# Tuning a nanobody against a Paenibacillus helix-turn-helix protein

Target, a helix-turn-helix domain-containing protein from Paenibacillus: MTKSMGELIKERRLKLDLKQDELAAKVGINRNVLSSYESNRNIPPSIVLGKIADALKVSVDYLLGRTDDPYQIFINKEDDFSDQEQILLKKFMIETEELLRSKGDISEEKLSHVLEFMGWVFRKEAEEKNKSQS

Starting binder, a nanobody (VHH): QVQLQESGGGLVQAGGSLRLSCAVSGITFSELFMYWYRQAPGKQRELVAIILVDGRTIYADSAKGRFTISRDNTKNTVYLQMDNLKPEDTAVYYCNASDLGEEYWGQGTQVTVSS

Predicted starting complex, target first:
Amino acid sequence: MTKSMGELIKERRLKLDLKQDELAAKVGINRNVLSSYESNRNIPPSIVLGKIADALKVSVDYLLGRTDDPYQIFINKEDDFSDQEQILLKKFMIETEELLRSKGDISEEKLSHVLEFMGWVFRKEAEEKNKSQS
Amino acid sequence: QVQLQESGGGLVQAGGSLRLSCAVSGITFSELFMYWYRQAPGKQRELVAIILVDGRTIYADSAKGRFTISRDNTKNTVYLQMDNLKPEDTAVYYCNASDLGEEYWGQGTQVTVSS
């Protein structure tokens, strides 16, 4: 089942435990305008869509339904990861997520923090490698 | 008794397509994480594509837009559709499965892309 842009925005906002007014403030729009985007009454202009994606820590392509990869947000553009390091980290994140969910009690927010921490650990290792090379 | 058997490899000209299959037996397929790896001569093995238990997919940059991983739980089979093939795609392709405790590997299938 394909979710709409508005459904993806709402779902992601709720996963980050943000109220509509909090997300609207981060984006620089009125709450009523955000509500119209989440209900699909209006489509955000491209600049506003970019700000929504940034605030929700997803790509514009994710909100447009062009990718199924929710893990890219845990890998910064500035990270010095090769393409193989990135996909291997995503593999590790996927397997960790499934293990944690099999325990039956992890919140989406706690899971997001675990995945963010994993990205941080691998970034720290990459930074130490780059220091020793300079 | 867990067996992963790849098929569908072969020789193809650049721009062509191949569909790889990996049949899985001896384990509950619907609970497996399924992966396609490849290894070109003289290079390290690379992860190419991931398919989650719920069917979502993740690709290496080299595969995005050209390769499609899919699974059929009724046939216990994972597929890799490879389109617009390039000589750089020449490699042995391996399917790999994980149940979070063990990893299982197929024997590999050769894909050769001529210019």
């Amino acid at each position: 089942m394909t979710k709409s842009m508005g459904e993806l925005i709402k779902e992601r906002r709720l996963k980050l435990d943000l109220k509509q007014d909090e997300l609207a403030a981060k984006v620089g729009i009125n709450r009523n305008v955000l509500s119209s985007y989440e209900s699909n009454r209006n489509i955000p202009p491209s600049i506003v869509l970019g700000k929504i994606a940034d605030a929700l820590k997803v790509s514009v392509d994710y909100l447009l339904g062009r990718t199924d990869d929710p893990y890219q947000i845990f890998i910064n553009k500035e990270d010095d990861f090769s393409d193989q390091e990135q996909i291997l980290l995503k593999k590790f994140m996927i397997e960790t997520e499934e293990l944690l969910r099999s325990k039956g009690d992890i919140s989406e927010e706690k899971l997001s923090h675990v995945l963010e921490f994993m990205g941080w650990v691998f970034r720290k290792e990459a930074e130490e490698k780059n220091k020793s090379q300079s | 008794q867990v067996q992963l058997q790849e098929s569908g490899g072969g020789l193809v000209q650049a721009g062509g397509s191949l569909r790889l299959s990996c049949a899985v037996s001896g384990i509950t397929f619907s609970e497996l994480f399924m992966y396609w790896y490849r290894q070109a001569p003289g290079k390290q093995r690379e992860l190419v594509a991931i398919i989650l238990v719920d069917g979502r997919t993740i690709y290496a940059d080299s595969a995005k837009g050209r390769f499609t991983i899919s699974r059929d739980n009724t046939k216990n089979t994972v597929y890799l559709q490879m389109d617009n093939l390039k000589p750089e795609d020449t490699a042995v392709y391996y399917c790999n499965a994980s149940d979070l405790g063990e990893e299982y590997w197929g024997q590999g299938t050769q894909v050769t892309v001529s210019s």

The site is mainly helical. The target's hydrophobic Ile87, Leu88 and Ile94 lie among its basic Lys90 and Lys91 and acidic Glu95 and Glu98, with a loop from Asp68 to Tyr71 alongside. The binder meets this surface with its three variable loops (CDR1, CDR2 and CDR3) and part of its framework.

Numbering runs sequentially along each chain, without an antibody scheme. Every structure and outcome here is computed, and none rests on a binding measurement. All mutations are in the binder, and each mutant is made from and compared with the current lead, the best design so far.

## 1. Ile50→Arg and Ile58→Leu

In CDR2, Ile50 rests against the target's Ile87, Lys91 and Ile94, and Ile58 against its Asp69, Ile87 and Lys90. How do you expect these mutations to affect complex formation?

Result: Complex formation is predicted to be strongly disfavoured, and the starting design remains the lead.

The mutant cannot be placed reliably on the target. A long, charged arginine probably fits poorly between hydrophobic side chains and beside a lysine, though Leu58 may also contribute.

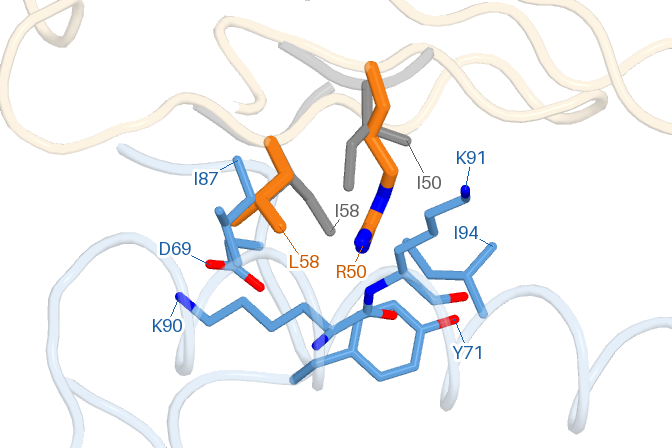
Ile50→Arg and Ile58→Leu laid onto the earlier pose near target Ile87, Lys91 and Ile94, with old side chains gray, new ones orange and target residues blue. In every panel, a dashed line is a polar contact in that particular model; only those that persist from model to model count as bonds in the text.

## 2. Phe33→Ile

Phe33, in CDR1, touches the target's Ile94 and Glu98. Does isoleucine here hurt or help binding?

Result: It is predicted to help, and this mutant becomes the current lead.

Ile33 keeps the contact with Ile94 but leaves Glu98. In CDR3, Ser98 gains a hydrogen bond to target Glu95, Leu100 loses touch with that glutamate, and Asp99 now lies near the like-charged target Glu98. A smaller side chain may let the neighbouring loop settle better against the helix.

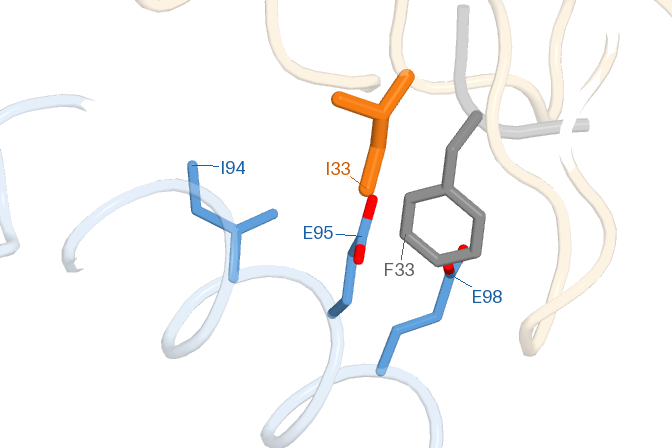
Phe33→Ile beside target Ile94, Glu95 and Glu98.

## 3. Ile50→Leu and Leu100→Phe

Ile50 meets the target's Ile87, Lys91 and Ile94, while Leu100 in CDR3 leans on its Glu98. Does this pair give better affinity than the current lead has?

Result: No, predicted affinity is far poorer, and neither mutation is kept.

No dependable model of the complex emerges. Both mutations preserve hydrophobic character, so the likely problem is shape, whether altered branching at 50, a bulky ring at 100, or both.

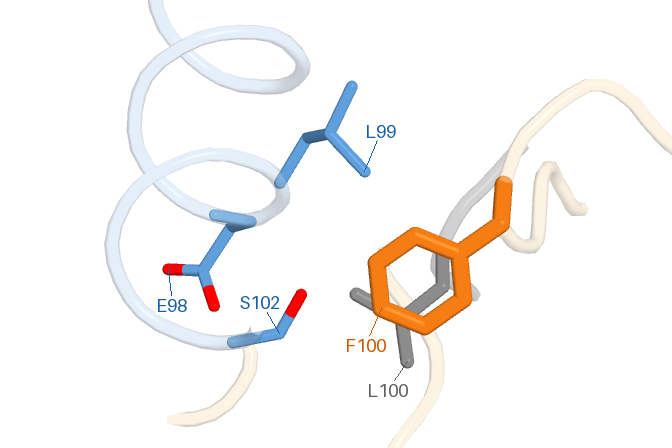
Leu100→Phe beside target Glu98, Leu99 and Ser102.

## 4. Tyr35→Gly and Arg56→Tyr

Tyr35 in CDR1 lies against target Lys91 and hydrogen-bonds to target Glu95. Arg56 in CDR2 touches target Pro70. What do you predict for complex formation when both are replaced?

Result: It is predicted to be heavily disfavoured, so the lead stands.

The binder's placement is uncertain. Glycine offers neither a ring for packing nor a hydroxyl for hydrogen bonding, a plausible cause that cannot be separated from the change at 56.

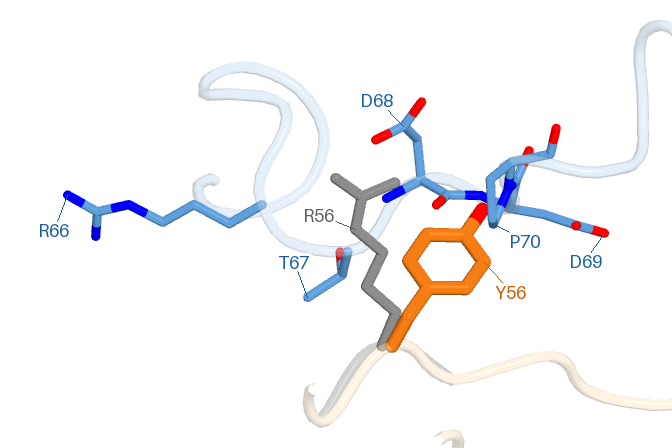
Arg56→Tyr laid onto the earlier pose, beside the target's Arg66 to Pro70.

## 5. Asn96→Glu and Glu103→Arg

In CDR3, Asn96 only grazes target Lys91, while Glu103 forms a salt bridge with that lysine and sits near the like-charged target Glu95. Does rearranging these charges hurt or help binding?

Result: Neither, as predicted binding is about the same. The lead is unchanged.

Glu96 takes over the salt bridge to Lys91. Arg103 pairs with Glu95 but lies close to the positive Lys91. With opposite target charges side by side, the gains and costs may simply cancel.

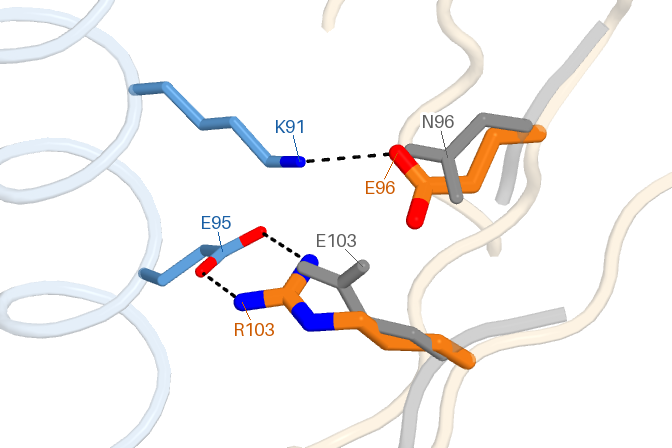
Asn96→Glu and Glu103→Arg beside target Lys91 and Glu95.

## 6. Arg56→Asp and Leu100→Arg

The binder's Arg56 contacts target Pro70, and its Leu100 contacts target Glu98. Do these mutations improve on the current lead's affinity?

Result: No, affinity is predicted to be poorer, and the mutant is set aside.

Asp56 forms a salt bridge with target Lys15, and Arg100 lies along target Glu98 and Ser102. However, the binder's Ile33 and Ile50 both lose contact with target Ile94. The new charge pair apparently does not repay the lost hydrophobic packing.

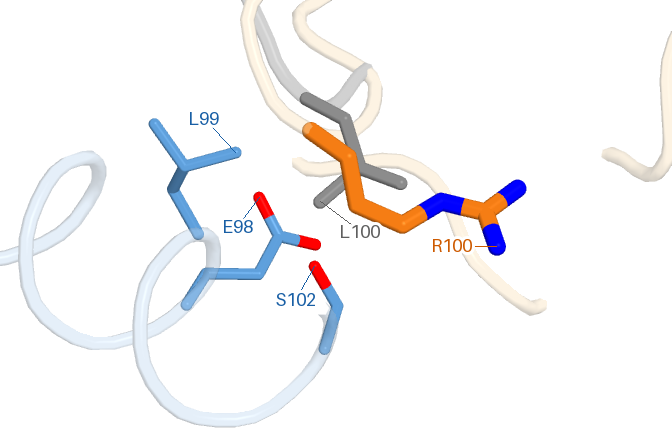
Leu100→Arg beside target Glu98, Leu99 and Ser102.

## 7. Ser98→Arg

Ser98 in CDR3 sits against target Glu95 and hydrogen-bonds to it. What effect do you expect arginine to have on complex formation?

Result: Complex formation is predicted to be strongly disfavoured, so Ser98 stays.

No convincing bound arrangement is found. Although arginine complements a glutamate in charge, it is probably too large for this spot and may be repelled by target Lys91.

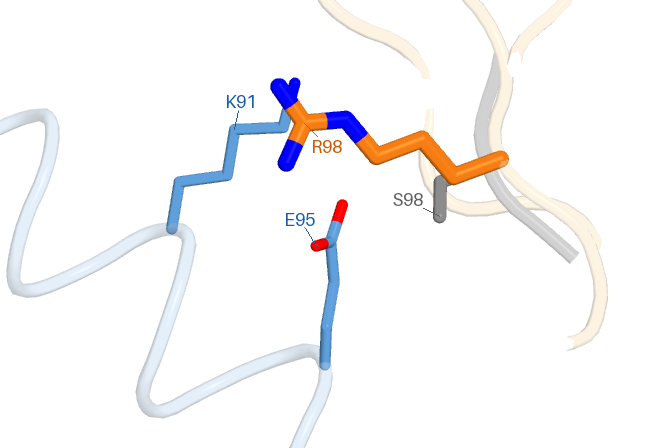
Ser98→Arg laid onto the earlier pose, near target Lys91 and Glu95.

## 8. Val53→Lys and Asp99→Arg

Val53 in CDR2 makes no consistent contact with the target, and Asp99 in CDR3 lies near the like-charged target Glu98. Do two basic replacements hurt or help binding?

Result: They are predicted to help, and both join Ile33 in the new lead.

Lys53 reaches target Glu98, lying against it and forming a salt bridge, while Arg99 only brushes it. The binder's Ile58 also gains contact with target Ile94. The benefit could come from the new charge pair, removal of the repelling aspartate, or both.

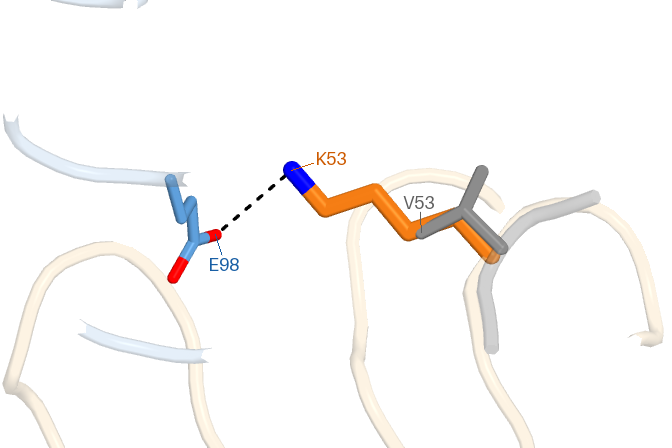
Val53→Lys beside target Glu98.

## 9. Ile33→Asn and Arg99→Leu

The binder's Ile33 rests on target Ile94, and its Arg99 has marginal contact with target Glu98. What outcome do you predict for complex formation?

Result: It is predicted to be essentially unaffected, and the lead is retained.

Asn33 still meets Ile94, and Leu99 remains peripheral. The binder's Asn96 gains a hydrogen bond to target Lys91, but Tyr35 loses its bond to target Glu95, and Ile50 and Lys53 lose packing against target Lys91 and Glu98, respectively. Unless the mutations offset each other, neither hydrophobicity at 33 nor positive charge at 99 seems essential.

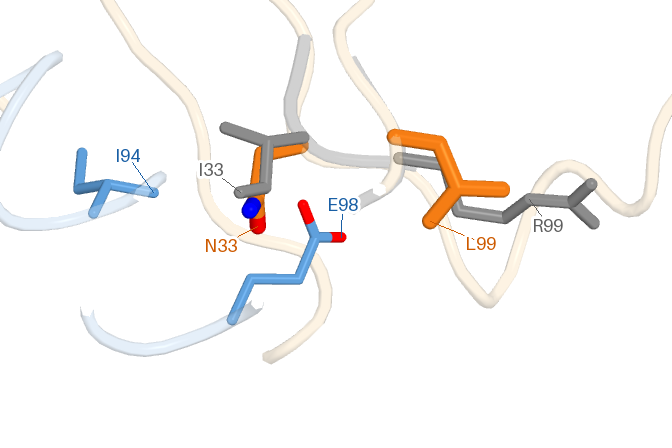
Ile33→Asn and Arg99→Leu near target Ile94 and Glu98, with the old binder laid onto the new pose.

## 10. Tyr35→Lys

Tyr35 lies against the target's Lys91 and hydrogen-bonds to its Glu95. Does lysine here give better affinity than the current lead has?

Result: No, computed affinity is far poorer, and tyrosine is kept.

The mutant has no trustworthy bound position. Lysine could in principle pair with Glu95, but it gives up tyrosine's ring and hydroxyl, which probably suit the two target residues together. It would also put a positive charge beside Lys91.

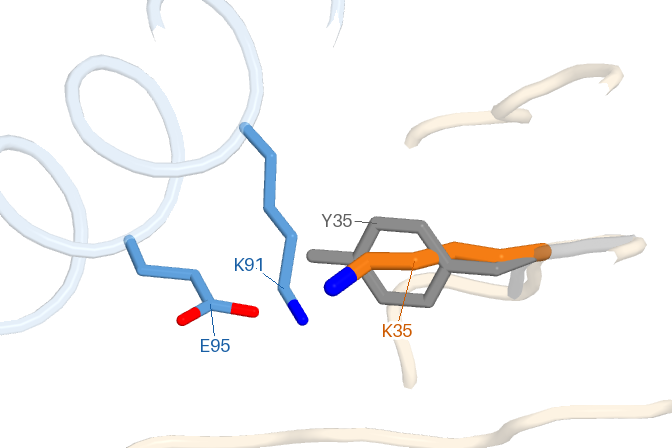
Tyr35→Lys laid onto the earlier pose, near target Lys91 and Glu95.

## 11. Tyr35→Val and Leu100→Trp

Tyr35 spans target Lys91 and Glu95. In the current lead, Leu100 touches target Glu98 and Leu99 and has a backbone hydrogen bond with that glutamate. Does shrinking one residue and enlarging the other hurt or help binding?

Result: It is predicted to hurt badly, so neither change carries forward.

Val35 still touches Lys91 but cannot bond to Glu95. Trp100 lies on target Glu98 and Ser102, without the backbone bond or the Leu99 contact. The binder's Ile33 picks up target Glu98, which seemingly cannot make up for the lost hydrogen bonds.

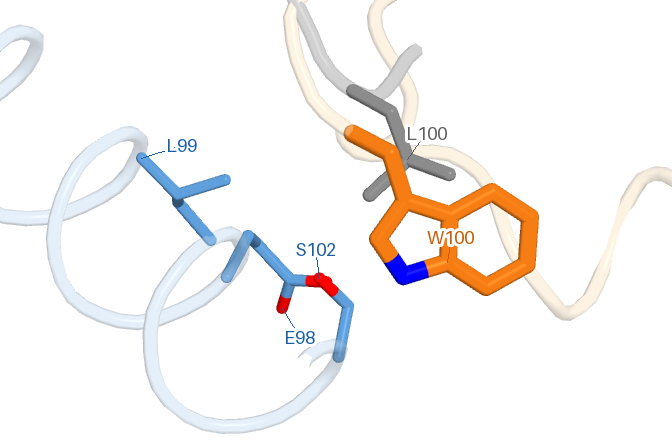
Leu100→Trp beside target Glu98, Leu99 and Ser102.

## 12. Tyr35→Trp and Lys53→Tyr

The binder's Tyr35 engages target Lys91 and Glu95, and its Lys53 pairs with target Glu98. Do these aromatic replacements raise affinity above the current lead's?

Result: No, affinity is expected to be much poorer, and the lead holds.

The modelled complex is too uncertain to show new contacts. Tryptophan is bulkier than tyrosine and lacks its hydroxyl, while Tyr53 cannot form a salt bridge. Either could account for the decline.

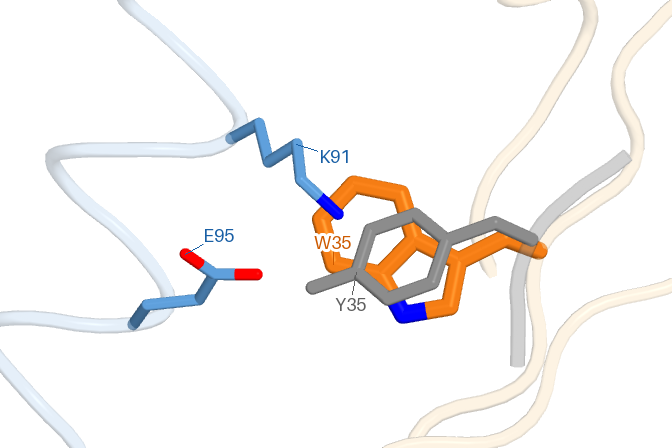
Tyr35→Trp beside target Lys91 and Glu95.

## 13. Ile50→Phe and Leu100→Lys

Ile50 nestles among target Ile87, Lys91 and Ile94, and Leu100 meets target Glu98 and Leu99. How do you expect complex formation to respond to this pair?

Result: It is predicted to be disfavoured, and the lead is unchanged.

Phe50 keeps isoleucine's partners and adds target Lys90, but the binder's Ile58 loses target Tyr71 and Ile94. Lys100 scarcely reaches Glu98. The ring may crowd its CDR2 neighbour, while lysine gives up leucine's packing and backbone bond.

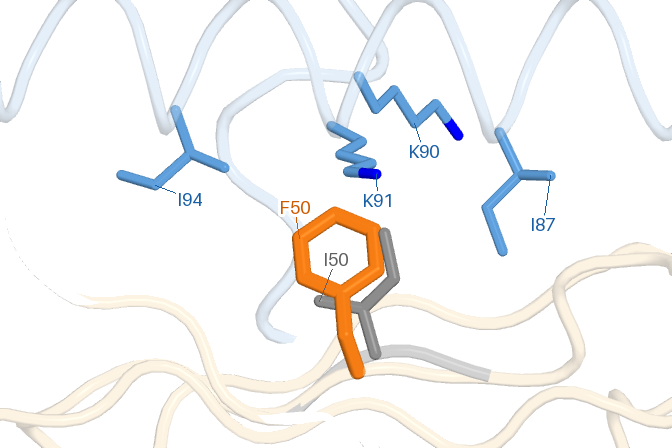
Ile50→Phe among target Ile87, Lys90, Lys91 and Ile94.

## 14. Ile50→Pro and Ile58→Glu

Both binder isoleucines touch target Ile87 and Ile94. Ile50 also meets target Lys91, and Ile58 the target's Asp69, Pro70 and Tyr71. Do these mutations hurt or help binding?

Result: They are predicted to hurt severely, and both are discarded.

No reliable binding geometry appears. Proline may distort the binder's strand, and glutamate would bring a negative charge onto a largely hydrophobic patch next to Asp69.

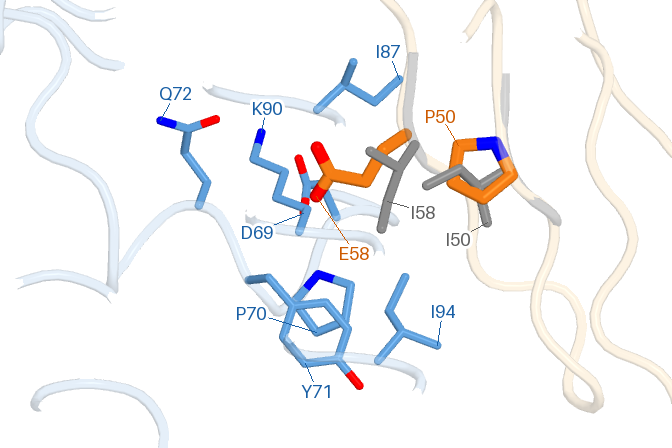
Ile50→Pro and Ile58→Glu laid onto the earlier pose, near target Asp69, Pro70, Tyr71, Ile87 and Ile94.

## 15. Ile50→Phe and Leu100→Arg

Ile50 contacts target Ile87, Lys91 and Ile94, and Leu100 contacts target Glu98 and Leu99. Does phenylalanine paired with arginine give better affinity than the current lead has?

Result: No, predicted affinity is poorer, and the lead stays.

Phe50 again adds target Lys90. Arg100 keeps the packing and backbone bond with Glu98 but misses Leu99. The binder's Ile58 trades target Ile94 for Lys90, its framework Tyr37 loses a hydrogen bond to target Lys91, and its Lys53 loses packing against Glu98. Both Phe50 mutants part Ile58 from Ile94, which suggests crowding by the ring, although neither tests it alone.

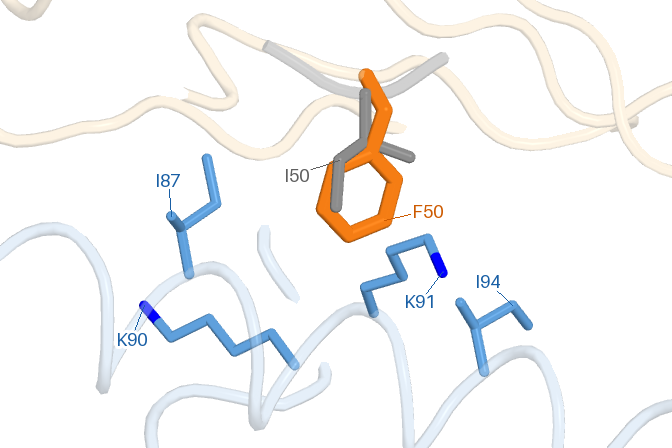
Ile50→Phe beside target Ile87, Lys90, Lys91 and Ile94.

## 16. Ile50→Leu and Ser98→Lys

Ile50 lies against target Ile87, Lys91 and Ile94, and Ser98 hydrogen-bonds to target Glu95. What do you predict these mutations do to complex formation?

Result: It is predicted to be strongly disfavoured, and the mutant is dropped.

Leu50 retains only Ile94. Lys98 forms a salt bridge with Glu95 but approaches the positive Lys91, and the binder's Lys64 likewise nears target Lys90. The binder's Ile33 shifts from target Ile94 to Glu98, and its Tyr37 loses the bond to Lys91. Poorer packing and charge repulsion probably outweigh the new salt bridge.

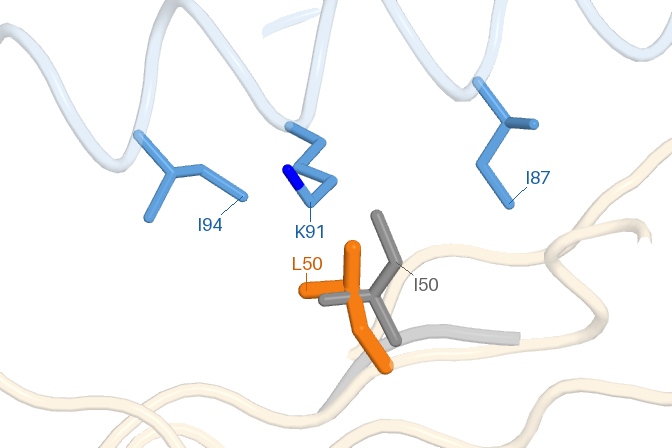
Ile50→Leu beside target Ile87, Lys91 and Ile94.

## The final design

The best design is mutant 8: QVQLQESGGGLVQAGGSLRLSCAVSGITFSELIMYWYRQAPGKQRELVAIILKDGRTIYADSAKGRFTISRDNTKNTVYLQMDNLKPEDTAVYYCNASRLGEEYWGQGTQVTVSS

It carries Phe33→Ile, Val53→Lys and Asp99→Arg. It is predicted to bind far better than the starting design, with moderate confidence in the modelled interface.

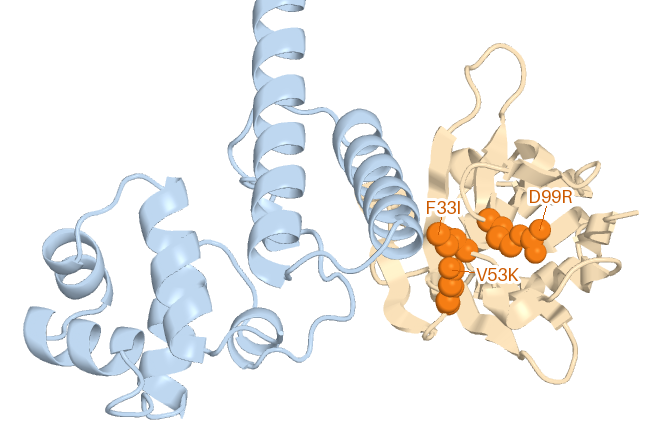
The whole final complex, with the target pale blue, the binder pale orange and the side chains that differ from the start as orange spheres.

## What this target wants from a binder

The predictions favour compact hydrophobic side chains over target Ile87 and Ile94, supplied by the binder's Ile50 and Ile58. Every mutant that replaces either fares worse, though always with a second mutation present. The binder's Leu47 and Leu52 extend this packing but are untested. At binder position 33, isoleucine is favoured over the larger phenylalanine.

At the target's Lys91 and Glu95, the predictions favour well-fitted, neutral hydrogen-bonding groups: tyrosine at binder position 35 and a small serine at 98. Around target Glu98, they favour lysine at binder position 53 together with a non-acidic residue at 99, and no mutant improves on the lead by replacing Leu100.

The changes to avoid, by these predictions, are replacing Tyr35, putting long basic side chains at binder position 98, and adding bulk or salt bridges at the expense of packing around target Ile94.